The target is Transposase IS200 like, from Pseudomonadota.

Target sequence: MSKPLRIEFSGALYHVTSRGNARGVIYCDDTDRRNYLALLGEVCNDFNWACHAYCLMDNHYHLLVETGDATLSRGMRQLNGVYTQYFNRTHRRVGHLYQGALKRY

Starting minibinder: MKKEEIELDEKNLKELEKKAKKVLKKYKMIEGDYVKAYKDKPTLEEKKILFVYALAASGAKKIKIYLENGVIEAEIFN

Computed backbone of the complex, before any changes:
């Protein structure tokens, strides 16, 4: 299939995307987007990433992230997990927010 | 803050694809395991091309780009 494989390199640039379950919203407003970006900033600091670009749509996101070590999967799991906890608490939801595995090109 | 709007009609998509493939070839040939990625880091324009191409692949018809402090923020419209 033509779907991109997850490829992790030291010092690599990744396009990362994920979508809400059942095409559900993952950002209800700009407050949610700001919280996501704050968490992204923390993950970038903790894992020594650089975020070069972002697009935060209502039901999905796109990121362009540069990593030093092969830490993309771990860092994104932390980001999406912590954000899911915030989103669920804030909006009185339970369960998984994101559909499936991360995508990249 | 700099702003740009990009319409993704057939002509612009073909041009974007050509530019993006050139950039992707450059970086795939760098063997991105090592410091080479740091030495040959994509320029701001190259990063924009790659990101806009990824957004176009997701179905975007129009993209608004905001550039601030070397970071690209985008909004897409289908």
């Amino acid at each position: 299939m033509s779907k991109p494989l997850r490829i992790e390199f030291s010092g690599a640039l990744y396009h990362v995307t994920s979508r809400g379950n059942a095409r559900g919203v993952i950002y209800c407003d700009d407050t949610d987007r700001r919280n996501y970006l704050a968490l992204l900033g923390e993950v970038c600091n903790d894992f020594n990433w650089a975020c070069h670009a972002y697009c935060l749509m209502d039901n999905h996101y796109h990121l362009l992230v540069e990593t030093g070590d092969a830490t993309l999967s771990r860092g994104m799991r932390q980001l999406n997990g912590v954000y899911t906890q915030y989103f669920n608490r804030t909006h009185r939801r339970v369960g998984h927010l994101y559909q499936g595995a991360l995508k990249r090109y | 803050m700099k702003k740009e709007e990009i319409e993704l009609d057939e002509k612009n998509l073909k041009e974007l694809e050509k530019k993006a493939k050139k950039v992707l070839k450059k970086y795939k040939m760098i063997e991105g395991d090592y410091v080479k990625a740091y030495k040959d880091k994509p320029t701001l324009e190259e990063k924009k091309i790659l990101f806009v191409y990824a957004l176009a692949a997701s179905g975007a018809k129009k993209i608004k780009i905001y550039l601030e402090n070397g970071v690209i923020e985008a909004e897409i419209f289908n």

All structures and binding outcomes here are computed predictions, not measurements.

## Round 1: V71K/A74G

In binder strand 5, Val71 rested against target Tyr54, while Ala74 shared a backbone hydrogen bond with that tyrosine and touched target Cys55. The short version for V71K/A74G: much worse predicted binding than the start.

Both Tyr54 contacts survived, but Gly74 lost Cys55 and the binder shifted. Glycine may have loosened the strand, though the lysine could also be responsible.

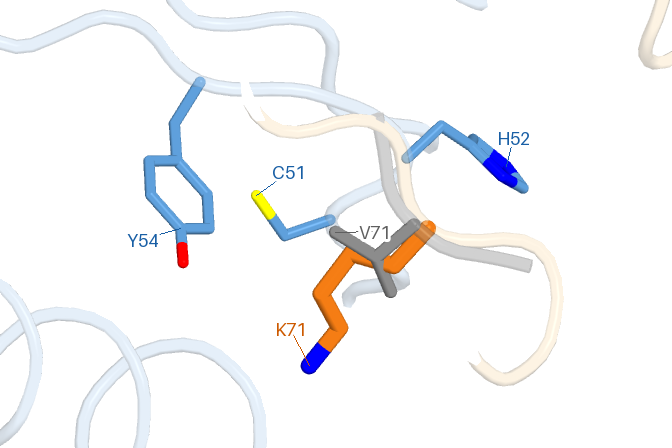
V71K near target Cys51, His52 and Tyr54, with the old side chain gray, the new one orange and target residues blue. In every panel, a dashed line is a polar contact in that particular model; the description keeps to bonds found in a majority of the models.

## Round 2: Y34D

Tyr34, in a binder loop, had no consistent target contact. When Y34D was introduced, predicted binding improved, and this became the working design.

Asp34 made a backbone hydrogen bond with target Thr17, and the binder resettled, bringing its Ile30 onto target Ile7 and Phe9, and its Val35 onto Ile7. Since the bond uses no side-chain atoms, aspartate probably helped indirectly, by favoring this arrangement.

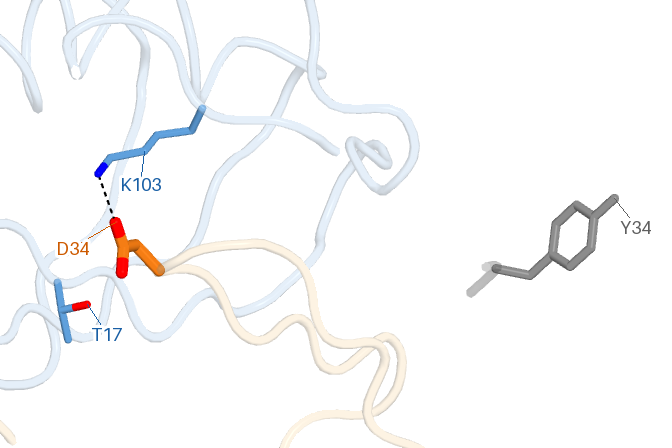
Y34D near target Thr17 and Lys103, with the old binder overlaid on the new pose.

## Round 3: F51L

Phe51, on binder helix 2, lay against target His15, Ala53, Tyr54, Cys55, His62, Leu63 and Leu64. With F51L, the complex was predicted to form less readily.

Leu51 reached only His62. The smaller side chain apparently could not cover this broad patch of sheet as the flat ring had.

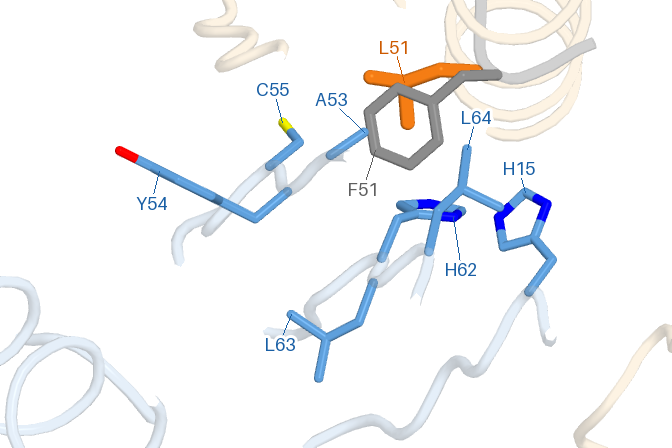
F51L among target His15, Ala53, Tyr54, Cys55, His62, Leu63 and Leu64.

## Round 4: E73R

Glu73, in binder strand 5, both leaned on and hydrogen-bonded to target Tyr54. With E73R in place, the binder was expected to hold the target more loosely.

Arg73 kept the packing without the bond. Glutamate accepts hydrogen bonds whereas arginine donates them, so an acceptor may suit this tyrosine better.

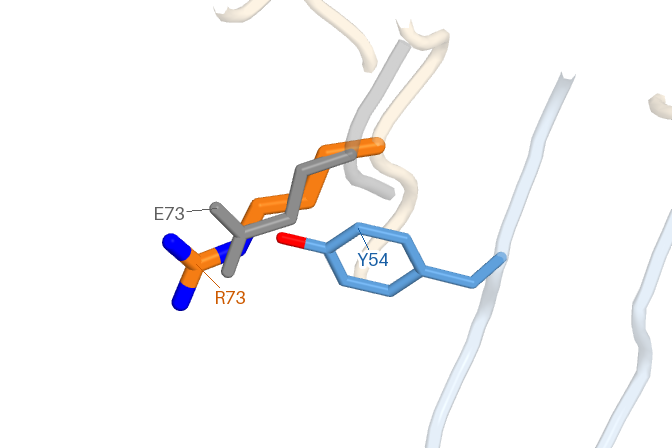
E73R beside target Tyr54.

## Round 5: A37V/A74V

Two binder alanines grew: Ala37 in strand 3, which touched target Tyr14, and Ala74, beside target Tyr54 and Cys55. For A37V/A74V, computed affinity fell sharply relative to the working design.

Val37 added target Ile7 and Phe9, Val74 kept its partners, and binder Val35 lost Ile7. The contacts do not explain so large a drop, though crowding at either site is possible.

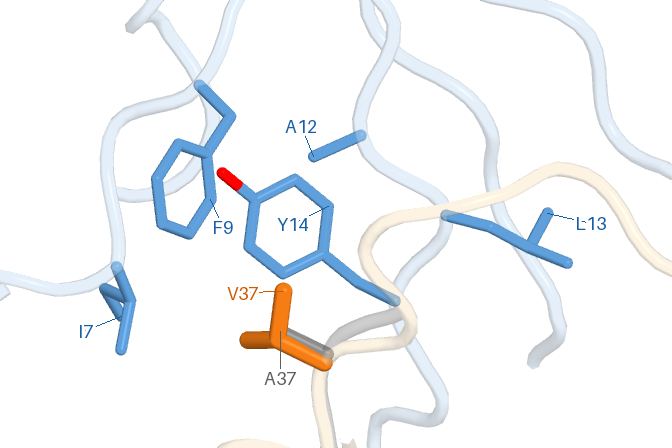
A37V with target Ile7, Phe9, Ala12, Leu13 and Tyr14.

## Round 6: K36E/A37D

In binder strand 3, Lys36 paired its backbone with target His15, and Ala37 met target Tyr14. Compared with the working design, K36E/A37D produced looser predicted binding.

Neither new residue held a stable contact, and the binder moved, losing its bond to target Thr17. Adjacent carboxylates probably suited this strand and its largely nonpolar surroundings poorly.

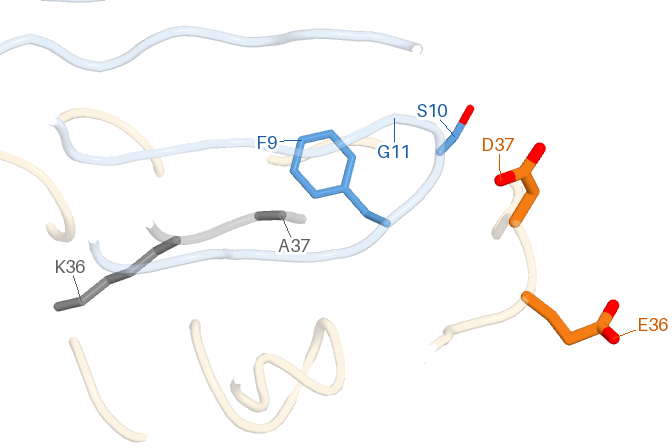
K36E/A37D near target Phe9, Ser10 and Gly11, with the old binder overlaid on the new pose.

## Round 7: K47S

Lys47, on binder helix 2, lay along target Leu13, His52 and Leu64, and hydrogen-bonded to His52. The short version for K47S: predicted binding was far weaker.

Ser47 only grazed the two leucines. Lysine's long hydrocarbon stem can serve as a packing surface, and serine was presumably too short to replace it.

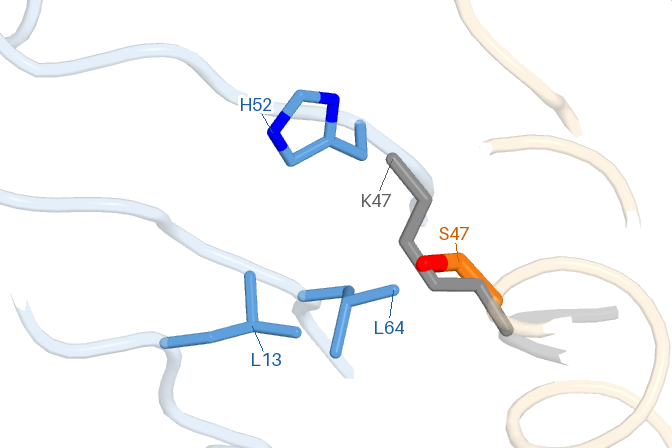
K47S facing target Leu13, His52 and Leu64.

## Round 8: V35M/K47L

Binder Val35, in strand 3, touched target Ile7, Tyr14 and Leu72, while Lys47 bridged target Leu13, His52 and Leu64. When V35M/K47L was introduced, predicted binding declined.

Met35 added target Val16, and Leu47 kept all three neighbors but lost the His52 hydrogen bond. That loss or methionine's extra bulk may have mattered; the pair cannot separate them.

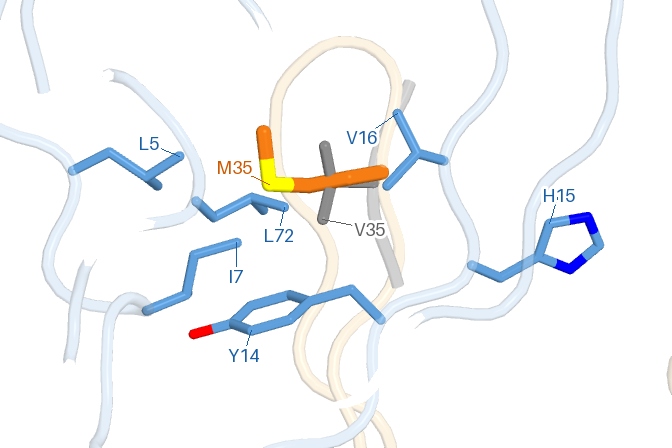
V35M with target Leu5, Ile7, Tyr14, His15, Val16 and Leu72.

## Round 9: L55A

Leu55, one helical turn from binder Phe51, sat against target Cys55 and His62. After L55A, the complex was predicted to form far less readily.

The variant could not be placed reliably, so its contacts are unknown. Leucine's nonpolar bulk likely helped seat the helix.

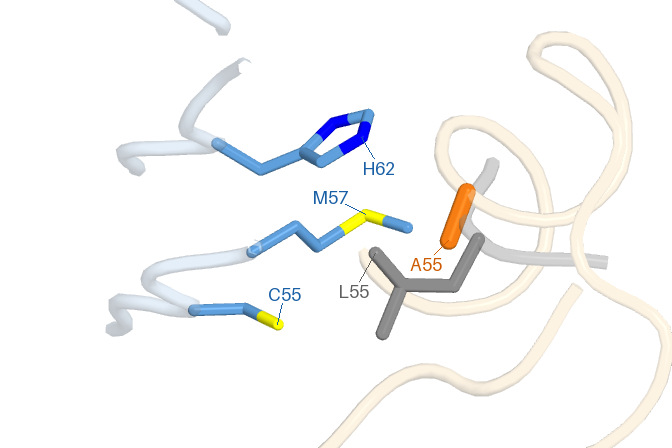
L55A near target Cys55, Met57 and His62.

## Round 10: D34S/E73M

Binder Asp34 bonded through its backbone to target Thr17, and binder Glu73 hydrogen-bonded to target Tyr54. Carrying D34S/E73M, the binder was expected to grip more loosely.

Both bonds disappeared: Ser34 merely brushed target Glu8, and Met73 only packed against Tyr54. The binder also shifted and gave up the Ile7 and Phe9 contacts from round 2. Either substitution could have contributed.

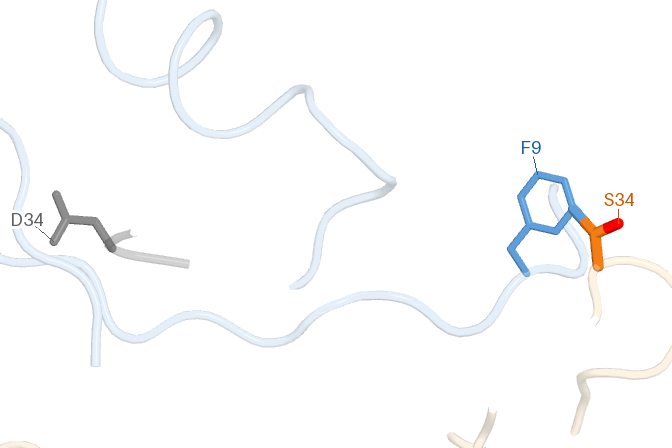
D34S near target Phe9, with the old binder overlaid on the new pose.

## Round 11: I30Y/K41N

Ile30, in binder strand 2, touched target Ile7 and Phe9. Binder loop residue Lys41 formed a salt bridge with target Glu66 and a hydrogen bond to the backbone of target Gly11. I30Y/K41N produced tighter predicted binding, and both joined Y34D in the working design.

Tyr30 kept the same partners, Asn41 scarcely reached Glu66, and binder Lys47 lost its hydrogen bond to target His52. The contacts do not explain the gain. An aromatic ring may fit better beside Phe9, but neither substitution was tried alone.

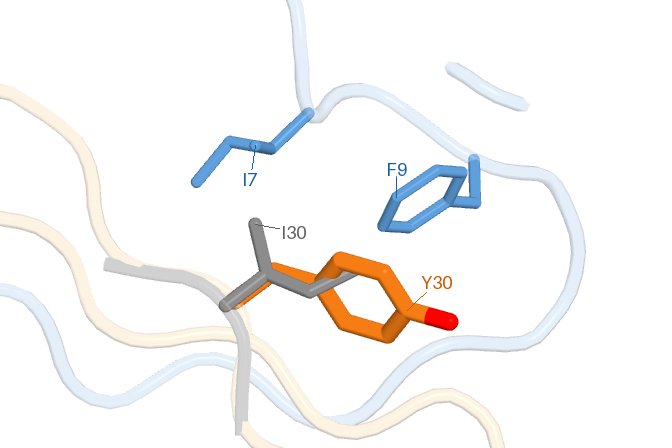
I30Y beside target Ile7 and Phe9.

## Round 12: Y38W/A74L

Tyr38, in binder strand 3, packed against and paired backbones with target Leu13; binder Ala74 adjoined target Tyr54 and Cys55. For Y38W/A74L, computed affinity dropped steeply.

Those contacts persisted, and Trp38 added target His15, leaving no obvious cause. Position 74 may have little room, although the tryptophan could equally be at fault.

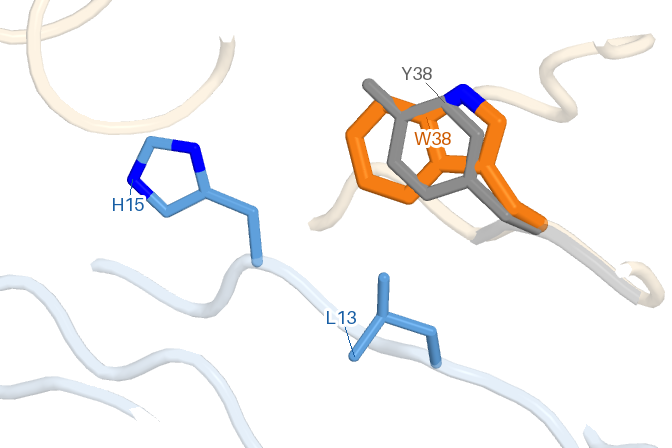
Y38W beside target Leu13 and His15.

## Round 13: F51Y/L55Q

Binder Phe51 and Leu55 together covered the sheet around target Cys55 and His62. The short version for F51Y/L55Q: much poorer predicted binding.

No dependable arrangement of the complex emerged. Both substitutions add polar groups, which were probably costly to bury here.

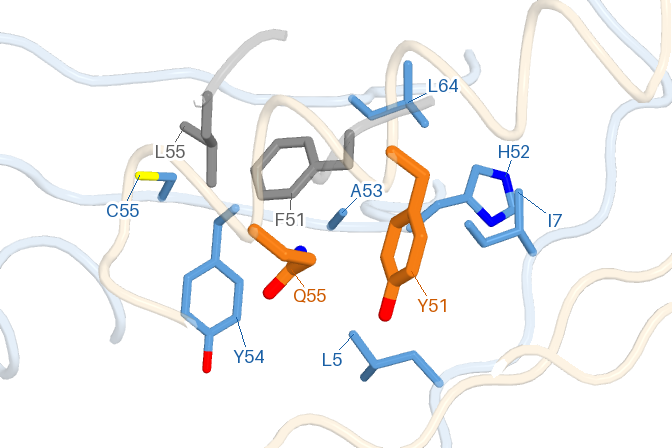
F51Y/L55Q with target Leu5, Ile7, His52, Ala53, Tyr54, Cys55 and Leu64.

## Round 14: V35I

Binder Val35 still rested on target Ile7, Tyr14 and Leu72. When V35I was introduced, predicted binding held about steady, and the working design kept valine.

Ile35 retained Leu72 and traded the others for target Tyr105. The site seemed to tolerate either branched side chain.

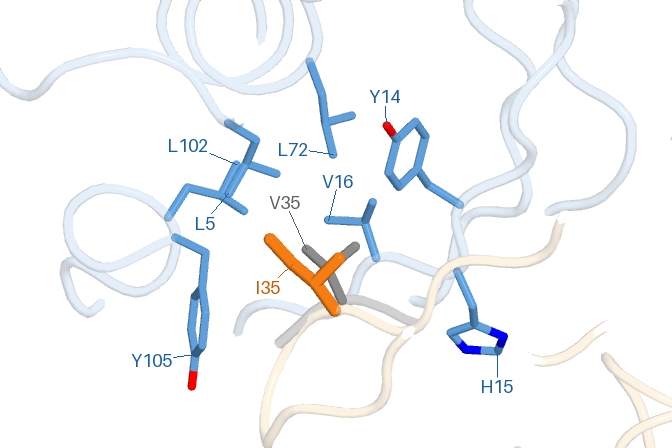
V35I among target residues including Tyr14, Val16, Leu72 and Tyr105.

## Round 15: V35I/P42M

The same substitution came with a change at binder Pro42, a loop residue touching target Leu13. With V35I/P42M, the complex was predicted to form less readily.

Met42 still reached Leu13, but the binder shifted, its Asp34 lost target Thr17, and its Ile35 only skimmed target Ala12 and Leu13. Since V35I alone was neutral, losing proline's rigidity is the likelier cause.

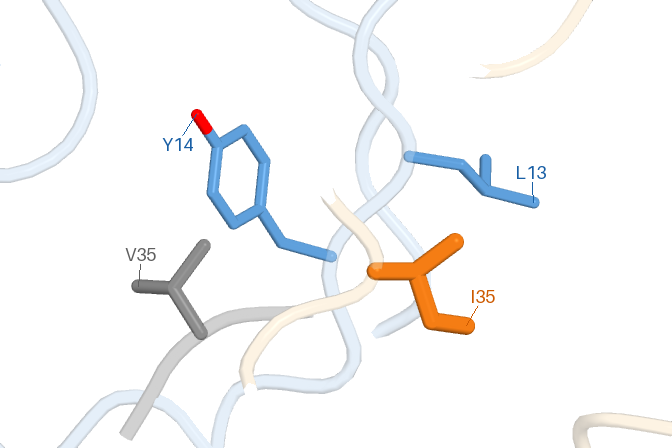
V35I near target Leu13 and Tyr14, with the old binder overlaid on the new pose.

## Round 16: L55K

Binder Leu55, against target Cys55 and His62, became lysine. With L55K in place, the binder was expected to attach far more loosely.

Its position on the target was uncertain. Together with the alanine and glutamine variants, this suggests a need for both bulk and nonpolar character.

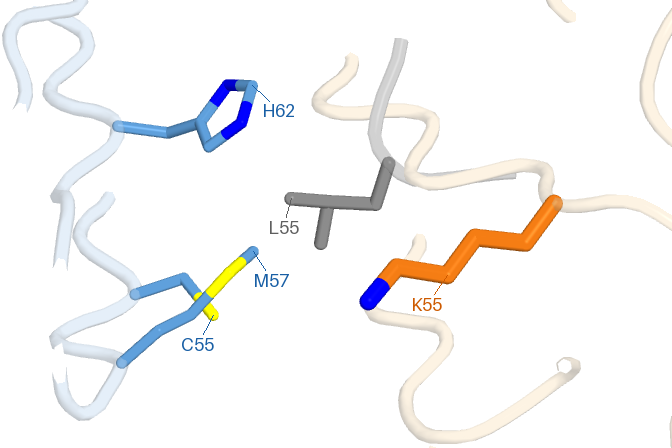
L55K near target Cys55, Met57 and His62, with the variant overlaid on the earlier pose.

## Round 17: K47L/E73W

Binder Lys47 lay across target Leu13, His52 and Leu64, and binder Glu73 bonded to target Tyr54. For K47L/E73W, computed affinity decreased.

Both new residues kept the packing, but the Tyr54 hydrogen bond vanished, and binder Phe51 lost target His15 and Leu63. That bond was also missing with Arg73 and Met73, making it a plausible contributor.

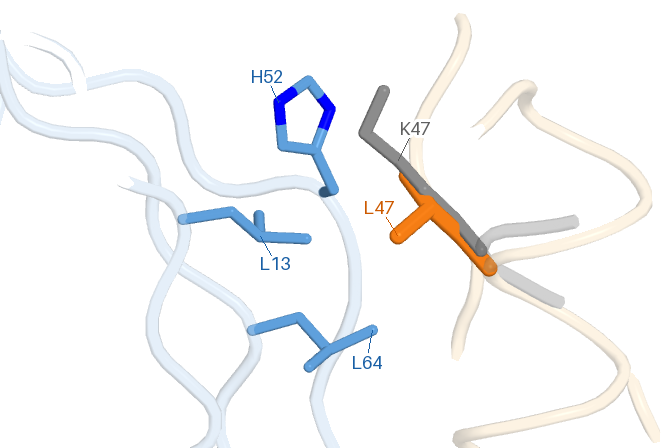
K47L facing target Leu13, His52 and Leu64.

## Round 18: V35I/S58D

Binder Val35 touched target Ile7, Tyr14 and Leu72, while Ser58, on binder helix 2, hardly reached target His62. V35I/S58D produced tighter predicted binding than the working design, and both were kept.

Asp58 formed a salt bridge with target Arg19, and both packed against and hydrogen-bonded to target His60 and His62. Ile35 retained Tyr14 and Leu72. Given the neutral result for V35I alone, the gain probably came from placing a carboxylate in this polar cluster.

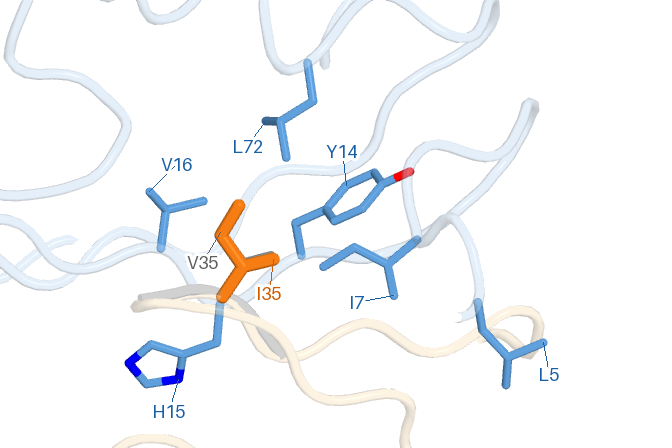
V35I with target Leu5, Ile7, Tyr14, His15, Val16 and Leu72.

## What the predictions favor

The best design carried I30Y/Y34D/V35I/K41N/S58D, with a confidently modelled interface and far better predicted binding than the start.

Final sequence: MKKEEIELDEKNLKELEKKAKKVLKKYKMYEGDDIKAYKDNPTLEEKKILFVYALAADGAKKIKIYLENGVIEAEIFN

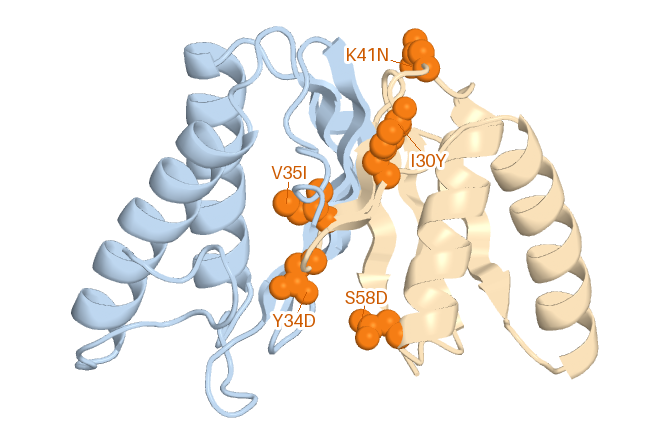
The final complex, with the target pale blue, the binder pale orange and the side chains changed from the start as orange spheres.

The predictions favor a binder that pairs backbones with two target strands: binder positions 34, 36 and 38 with target Thr17, His15 and Leu13, and positions 72 and 74 with target His52 and Tyr54. Along these edges they favor aspartate at 34, valine or isoleucine at 35, and a hydrogen-bonding glutamate at 73, probably with proline at 42. Binder Tyr30 and Asn41 are supported only as a pair.

On binder helix 2, they favor a long lysine at 47, phenylalanine at 51, nonpolar leucine at 55, and aspartate at 58 facing target Arg19, His60 and His62. They argue against shrinking 47, 51 or 55, or making 55 polar. Less firmly, because those substitutions came in pairs, they also argue against acidic residues at 36 and 37 and against replacing the small alanines at 37 and 74.